Scientist: The target is the flagellar basal body rod protein FlgB from Actinomycetes.

Target sequence: MLDDVTSVTLQAAMTGLAQRQRVTANNIANVETSGYIAQRVSFEDSLASAFNAGNPASTVVQQTASTDNSGVNGNNVNLSSEIVIDEETTMQNQLVAGALTAKYGLISTVLQG

Starting minibinder: DKWLVVVLKPEGGVVTYLDQYFSDKDTPEDAVEEAIERNDIKPNEYDVNKPPVLVREDPDSKIFVLLWRLG

The two are predicted to dock like this:
Amino acid sequence: MLDDVTSVTLQAAMTGLAQRQRVTANNIANVETSGYIAQRVSFEDSLASAFNAGNPASTVVQQTASTDNSGVNGNNVNLSSEIVIDEETTMQNQLVAGALTAKYGLISTVLQG
Amino acid sequence: DKWLVVVLKPEGGVVTYLDQYFSDKDTPEDAVEEAIERNDIKPNEYDVNKPPVLVREDPDSKIFVLLWRLG
């Protein structure tokens, strides 16, 4: 209920979600690009580690190459998987962003923001 | 396990913060059920395998449970 740690943890999660949304959109945009290697975003393990170390703000968002199988053109984008990730990430991002906007409005913590 | 649990209700362009807390339930199913009980939600149906978890009391209800595994 009353916990600044929870809000900071949620903010760190939002950063990871925003990056995942961007990277997933790039993968989808490159589904027919010869030689393209899909990228994946990982932040949840770092979020857990940062939280347990007492500093959720130190979460690191990592981007790594997908190890999914490549087709004959060297492109390894799996469109069905990317669409699922995109849909889930977009909804999570919108919900978290809305929640944080509401909290900022109630708390008035951003001046000139 | 340890979870960050956030329960949200979007209505139009506004998101209402219903709950946020840390849970030590063993499974995401148990964590969602805990969130439901804490907020007196009477769910018809939800699917923990479809994040964000949508929990409905009625056809017009949109209550979401967000979970992040922390431990």
């Amino acid at each position: 209920m009353l916990d600044d740690v929870t809000s900071v943890t949620l903010q760190a999660a939002m950063t990871g979600l925003a990056q995942r949304q961007r990277v997933t959109a790039n993968n989808i945009a490159n589904v027919e690009t010869s030689g393209y290697i899909a990228q994946r975003v990982s932040f949840e393990d770092s979020l857990a580690s940062a939280f347990n170390a007492g500093n959720p703000a130190s979460t690191v968002v990592q981007q790594t190459a997908s190890t999914d199988n490549s087709g004959v053109n060297g492109n390894n984008v799996n469109l069905s998987s990317e669409i699922v990730i995109d849909e889930e990430t977009t909804m999570q991002n919108q919900l978290v962003a809305g929640a944080l906007t509401a909290k900022y409005g109630l708390i008035s913590t951003v001046l000139q923001g | 396990d340890k979870w960050l649990v956030v329960v949200l209700k979007p209505e139009g362009g506004v998101v209402t913060y219903l709950d946020q807390y840390f849970s030590d339930k063993d499974t995401p199913e148990d964590a969602v059920e805990e969130a439901i009980e804490r907020n007196d939600i009477k769910p018809n149906e939800y699917d923990v395998n479809k994040p964000p978890v949508l929990v409905r009391e009625d056809p017009d209800s949109k209550i979401f449970v967000l979970l992040w595994r922390l431990g």

Colleague: All structures and binding effects here come from computation rather than measurement.

Scientist: How would you describe the impact of the binder replacement Gln20→Asp?

Colleague: Strongly positive, by prediction. On strand 2, Gln20 rests against target Thr6 and hydrogen-bonds to target Lys103. Aspartate keeps the first contact and turns the second into a salt bridge, so charge pairing probably explains the gain. This design becomes the template for further replacements.

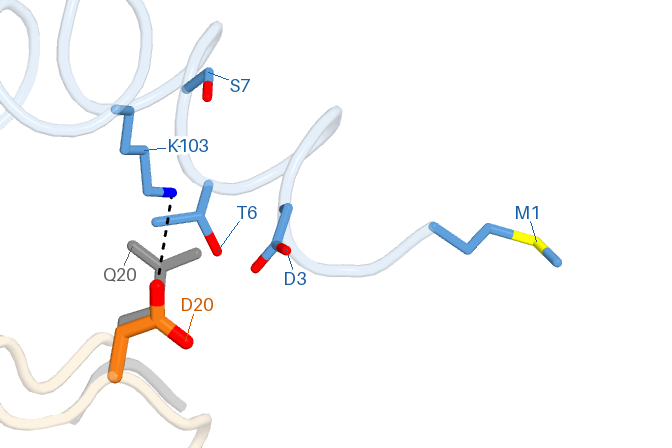
Gln20→Asp, with the old side chain gray, the new one orange, and target Met1, Asp3, Thr6, Ser7 and Lys103 blue. In every panel, a dashed line is a polar contact in that particular model; the text goes by what most predictions agree on, which may be fewer bonds.

Scientist: Would Leu8→Thr bind better or worse than the template?

Colleague: Better, as modelled. Leu8, on strand 1, lies against target Leu95 and Ala99, which threonine only grazes. Elsewhere, binder Asp1 reaches target Phe51, while target Thr6 gains a contact with binder Leu4 and a hydrogen bond with binder Asp20. A smaller side chain may let the sheet settle closer. Thr8 joins the template.

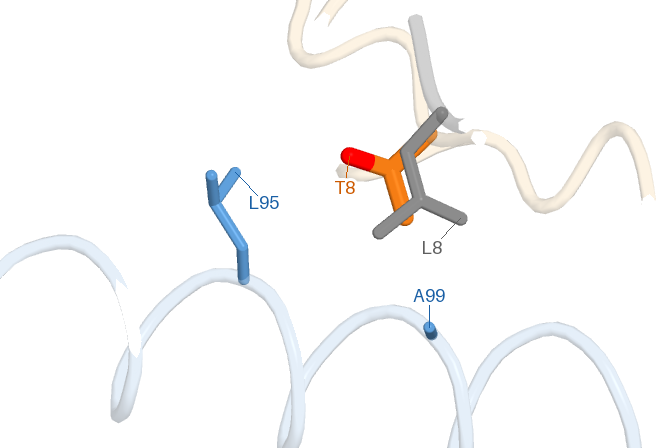
Leu8→Thr beside target Leu95 and Ala99.

Scientist: Does Phe64→Asp with Leu66→Ile help or hurt?

Colleague: It hurts predicted binding badly. Both sit on strand 4. Phe64 covers target Met91 and Leu95, whereas aspartate merely brushes Leu95. Ile66 keeps target Leu95 but loses Gln92. A charge probably suits this nonpolar patch poorly, though neither replacement is tested alone. The template stays.

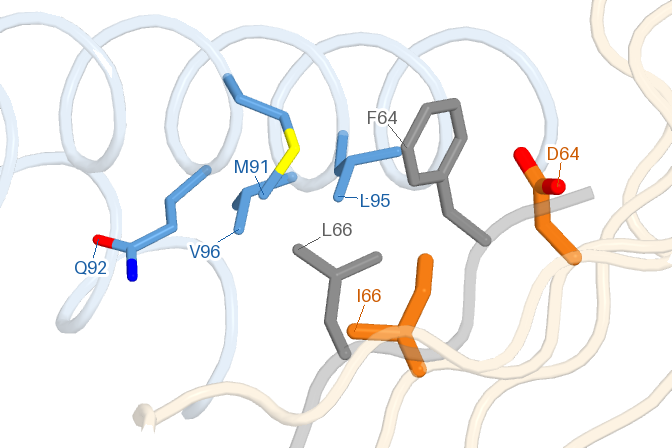
Phe64→Asp and Leu66→Ile with target Met91, Gln92, Leu95 and Val96.

Scientist: Can I order Asp1→Met with Phe64→Tyr without worrying about losing binding?

Colleague: No, binding is expected to drop, so neither is kept. The binder's first residue leaves target Phe51, and binder Pro51 loses target Glu88. Tyr64 still meets target Met91 and Leu95. Its added hydroxyl may be unwelcome there, but either replacement could be responsible.

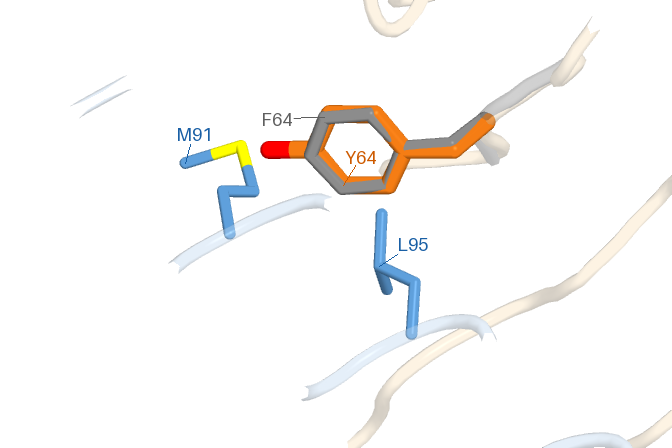
Phe64→Tyr beside target Met91 and Leu95.

Scientist: Would you classify binding with Leu70→Lys as increased, decreased or unchanged?

Colleague: Greatly decreased, in the prediction. Leu70, on strand 4, leans on target Phe51, and its backbone hydrogen-bonds to target Asn52. With lysine, the binder cannot be placed reliably. Charge beside that aromatic ring may be a poor substitute for leucine's nonpolar fit. Leu70 stays.

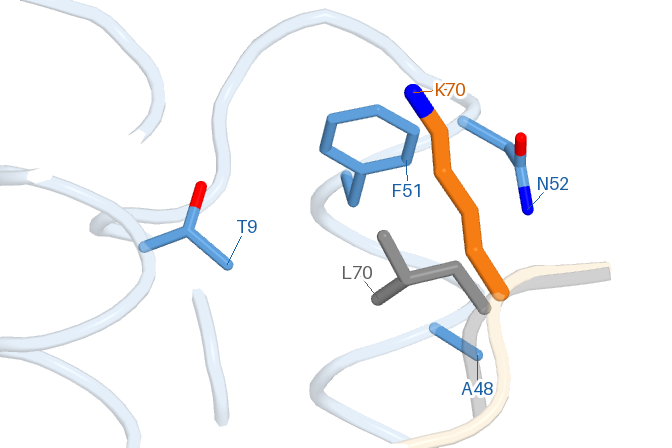
Leu70→Lys laid onto the template's pose, with target Thr9, Ala48, Phe51 and Asn52.

Scientist: What impact does Pro52→Leu have?

Colleague: A large negative one, as computed. This loop proline nestles against target Met91, Gln92 and Leu95. Leucine misses Leu95, and neighbouring binder Pro51 loses target Glu88. Proline's rigid ring plausibly holds the loop in shape, and the template keeps it.

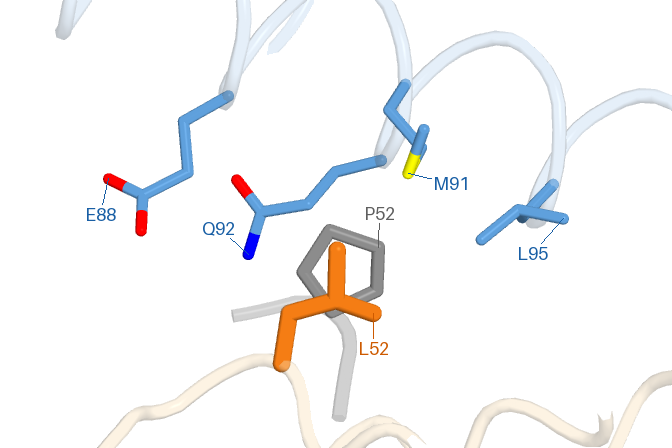
Pro52→Leu with target Glu88, Met91, Gln92 and Leu95.

Scientist: Is Asp1→Thr with Leu4→Lys better or worse than the template?

Colleague: Far worse in predicted binding, and the pose changes. Binder residue 1 moves from target Phe51 to Arg22. Leu4, on strand 1, touches target Thr6, Thr9 and Leu10, whereas lysine meets target Met14 and Ala18 and hydrogen-bonds to Gln21. The original site may not accommodate a charge, though the two effects cannot be separated. Neither carries forward.

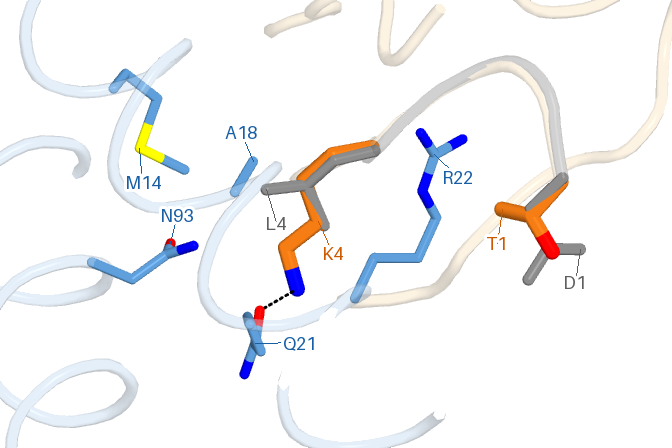
Asp1→Thr and Leu4→Lys, the old binder laid onto the new pose, with target Met14, Ala18, Gln21, Arg22 and Asn93.

Scientist: Does Asp1→Phe with Pro51→Val help or hurt?

Colleague: It hurts greatly, according to the model. Phe1 touches target Phe51 as aspartate does, but Val51 gives up the loop's contact with target Glu88. Binder Pro52 also loses target Gln92 and Leu95. That suggests a disturbed loop, without clearing Phe1. Both are dropped.

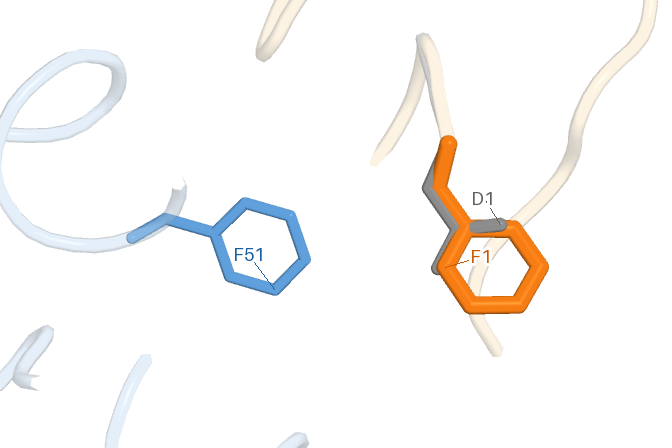
Asp1→Phe beside target Phe51.

Scientist: Can I order Tyr17→Ile with Phe64→Ile and expect binding to hold?

Colleague: No, predicted binding falls. On strand 2, Ile17 keeps tyrosine's contacts with target Ala99 and Lys103 and adds Ala102. Ile64 retains target Leu95 but loses Met91, perhaps because it is too short. Either replacement could carry the cost, and the template stands.

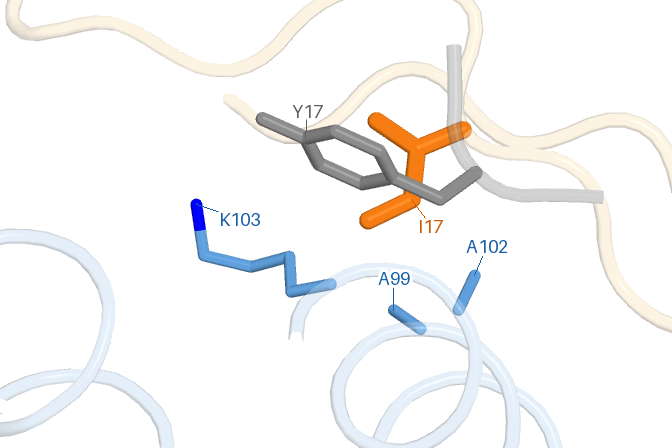
Tyr17→Ile with target Ala99, Ala102 and Lys103.

Scientist: How would you classify binding with Tyr17→Leu and Phe64→Met?

Colleague: Increased, by prediction. Leu17 keeps target Lys103 but releases Ala99, while Met64 holds target Met91 and Leu95 as phenylalanine does. Binder Lys2 takes over from Asp1 at target Phe51, and binder Val15 and Leu70 gain target Leu95 and Leu47, respectively. Trading rings for flexible nonpolar chains may improve the fit. The credit belongs to the pair, and both enter the template.

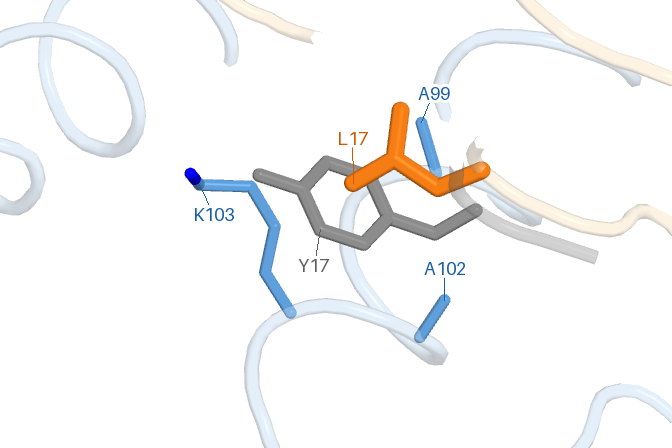
Tyr17→Leu with target Ala99, Ala102 and Lys103.

Scientist: How would you describe the impact of Asp1→Pro?

Colleague: Strongly negative, as modelled, so Asp1 stays. Neither residue contacts the target steadily, yet binder Pro52 loses target Met91, Gln92 and Leu95. The local contacts don't explain that shift.

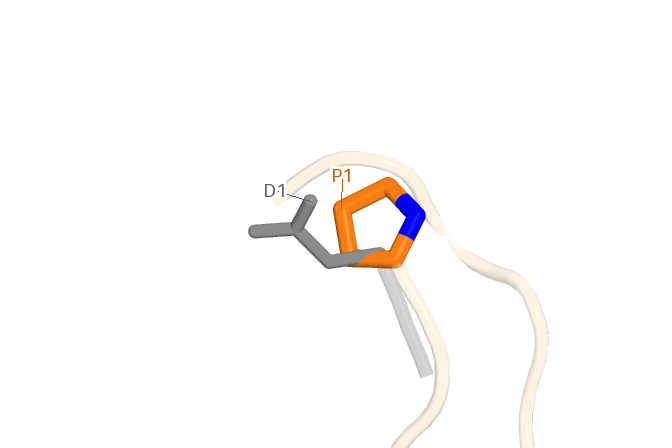
Asp1→Pro, with no target residue close enough to draw.

Scientist: Would Lys2→Glu bind better or worse?

Colleague: Much worse, the prediction says. Lys2, on strand 1, lies against target Phe51, while the glutamate design has no dependable pose. An aromatic ring may prefer lysine's long, positively tipped chain to a carboxylate. The template keeps Lys2.

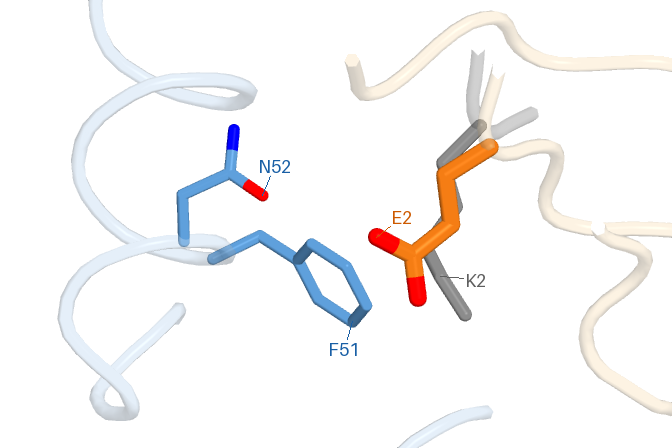
Lys2→Glu near target Phe51 and Asn52.

Scientist: Does Phe22→Thr with Pro51→Arg help or hurt?

Colleague: It hurts computed binding. Phe22, on strand 2, spans target Val5, Thr6 and Phe51, but threonine reaches only Phe51. Arg51 just skims target Glu88 and Gln92, where proline sits against Glu88. Lost nonpolar surface or a looser loop could be the cause. Neither is retained.

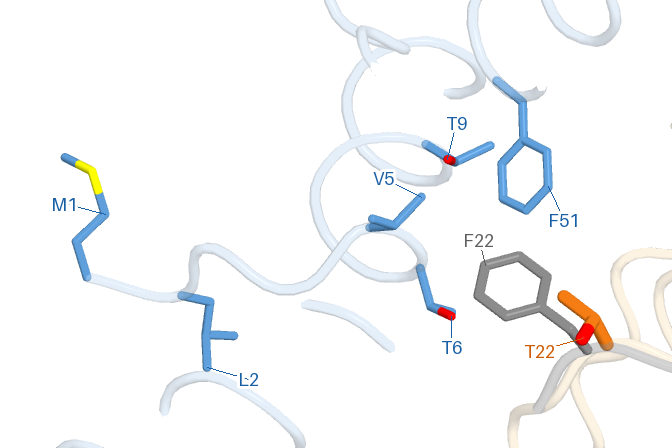
Phe22→Thr with target Met1, Leu2, Val5, Thr6, Thr9 and Phe51.

Scientist: Can I order Leu70→Phe without risking binding?

Colleague: No, a steep drop is predicted. Leu70 now fits against target Leu47 and Phe51, and phenylalanine leaves the binder's placement uncertain. Since lysine also fares badly, shape seems to matter as well as nonpolar character. Leu70 remains.

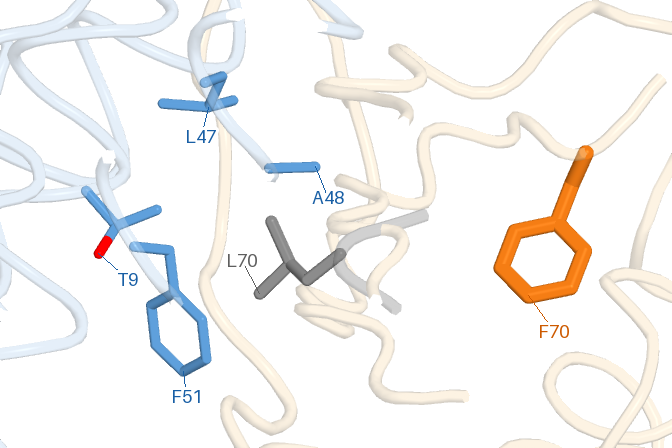
Leu70→Phe laid onto the template's pose, with target Thr9, Leu47, Ala48 and Phe51.

Scientist: Is binding increased, decreased or unchanged by Leu17→Phe with Leu66→Phe?

Colleague: Sharply decreased, in the model. Leu17 touches target Lys103, and Leu66 touches target Gln92 and Leu95, but with both rings no trustworthy pose emerges. Position 17 accommodates tyrosine in earlier designs, so crowding at 66 is plausible, though unproven. Both leucines stay.

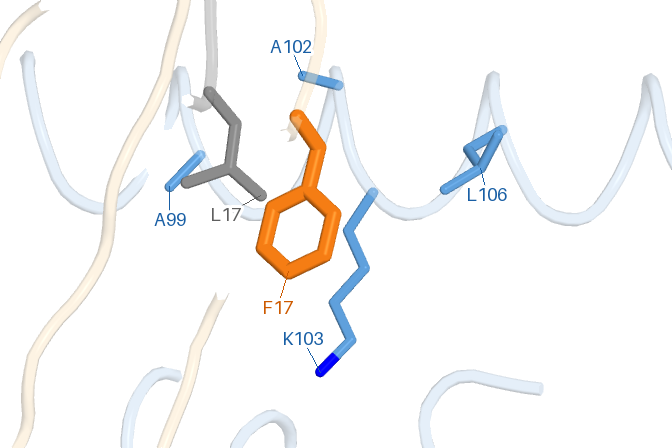
Leu17→Phe with target Ala99, Ala102, Lys103 and Leu106.

Scientist: What is the impact of Val15→Ile?

Colleague: Negligible, by prediction. Val15, on strand 2, meets target Leu95 and Gly98. Isoleucine keeps both and reaches target Gln94, but its extra carbon apparently adds little. The template keeps valine.

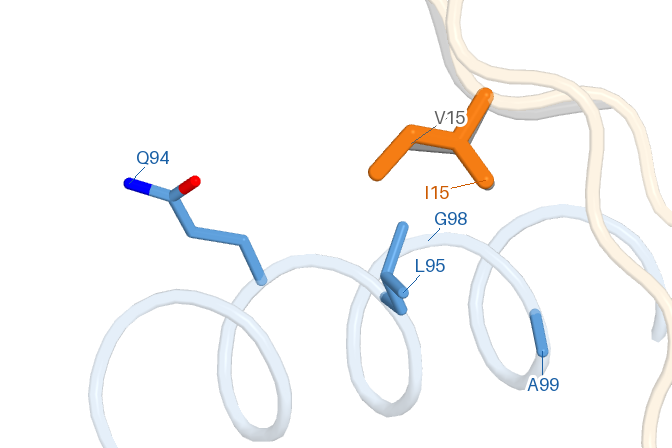
Val15→Ile with target Gln94, Leu95, Gly98 and Ala99.

Scientist: Would Thr8→Val with Phe22→Leu bind better or worse?

Colleague: Neither; predicted binding is about the same. Val8 touches target Leu95 as threonine does, consistent with size mattering more than the hydroxyl. Leu22 keeps target Thr6 and Phe51 but loses Val5. The effects could also offset each other. The template is unchanged.

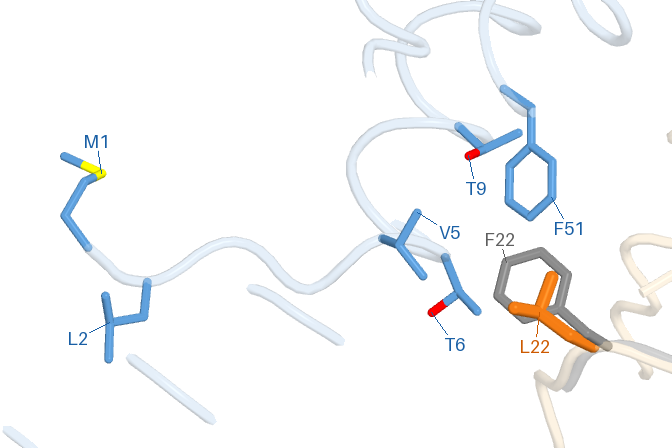
Phe22→Leu with target Met1, Leu2, Val5, Thr6, Thr9 and Phe51.

Scientist: Which design is best overall?

Colleague: The one carrying Leu8→Thr, Tyr17→Leu, Gln20→Asp and Phe64→Met. It is predicted to bind far better than the start, with a confidently modelled interface.

Its sequence: DKWLVVVTKPEGGVVTLLDDYFSDKDTPEDAVEEAIERNDIKPNEYDVNKPPVLVREDPDSKIMVLLWRLG

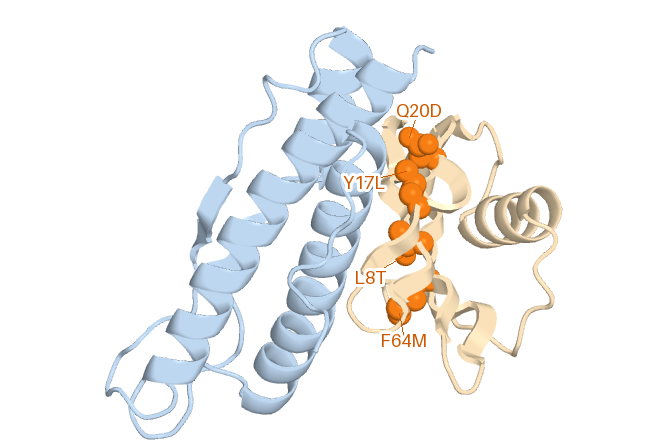
The whole final complex, with the target pale blue, the binder pale orange, and side chains that differ from the start as orange spheres.

Scientist: So what does this target want from a binder?

Colleague: The predictions favor a largely nonpolar sheet against its helices, with Asp20 supplying a negative charge for target Lys103. Around target Met91, Gln92 and Leu95, they favor a small residue at binder position 8, Leu66 and the Pro51–Pro52 loop, with valine or isoleucine at 15. Met64 is favored there together with Leu17 beside target Lys103.

Target Phe51 is best served by binder Lys2, Leu70 and a sizeable nonpolar residue at 22. Binder Leu4 and Trp68 cover target Leu10, although Trp68 is never varied.

The predictions disfavor lysine or phenylalanine at binder position 70, glutamate at 2, proline at 1 and leucine at 52. Less certainly, the paired replacements argue against charges at 4 or 64, a ring at 66 and giving up Pro51.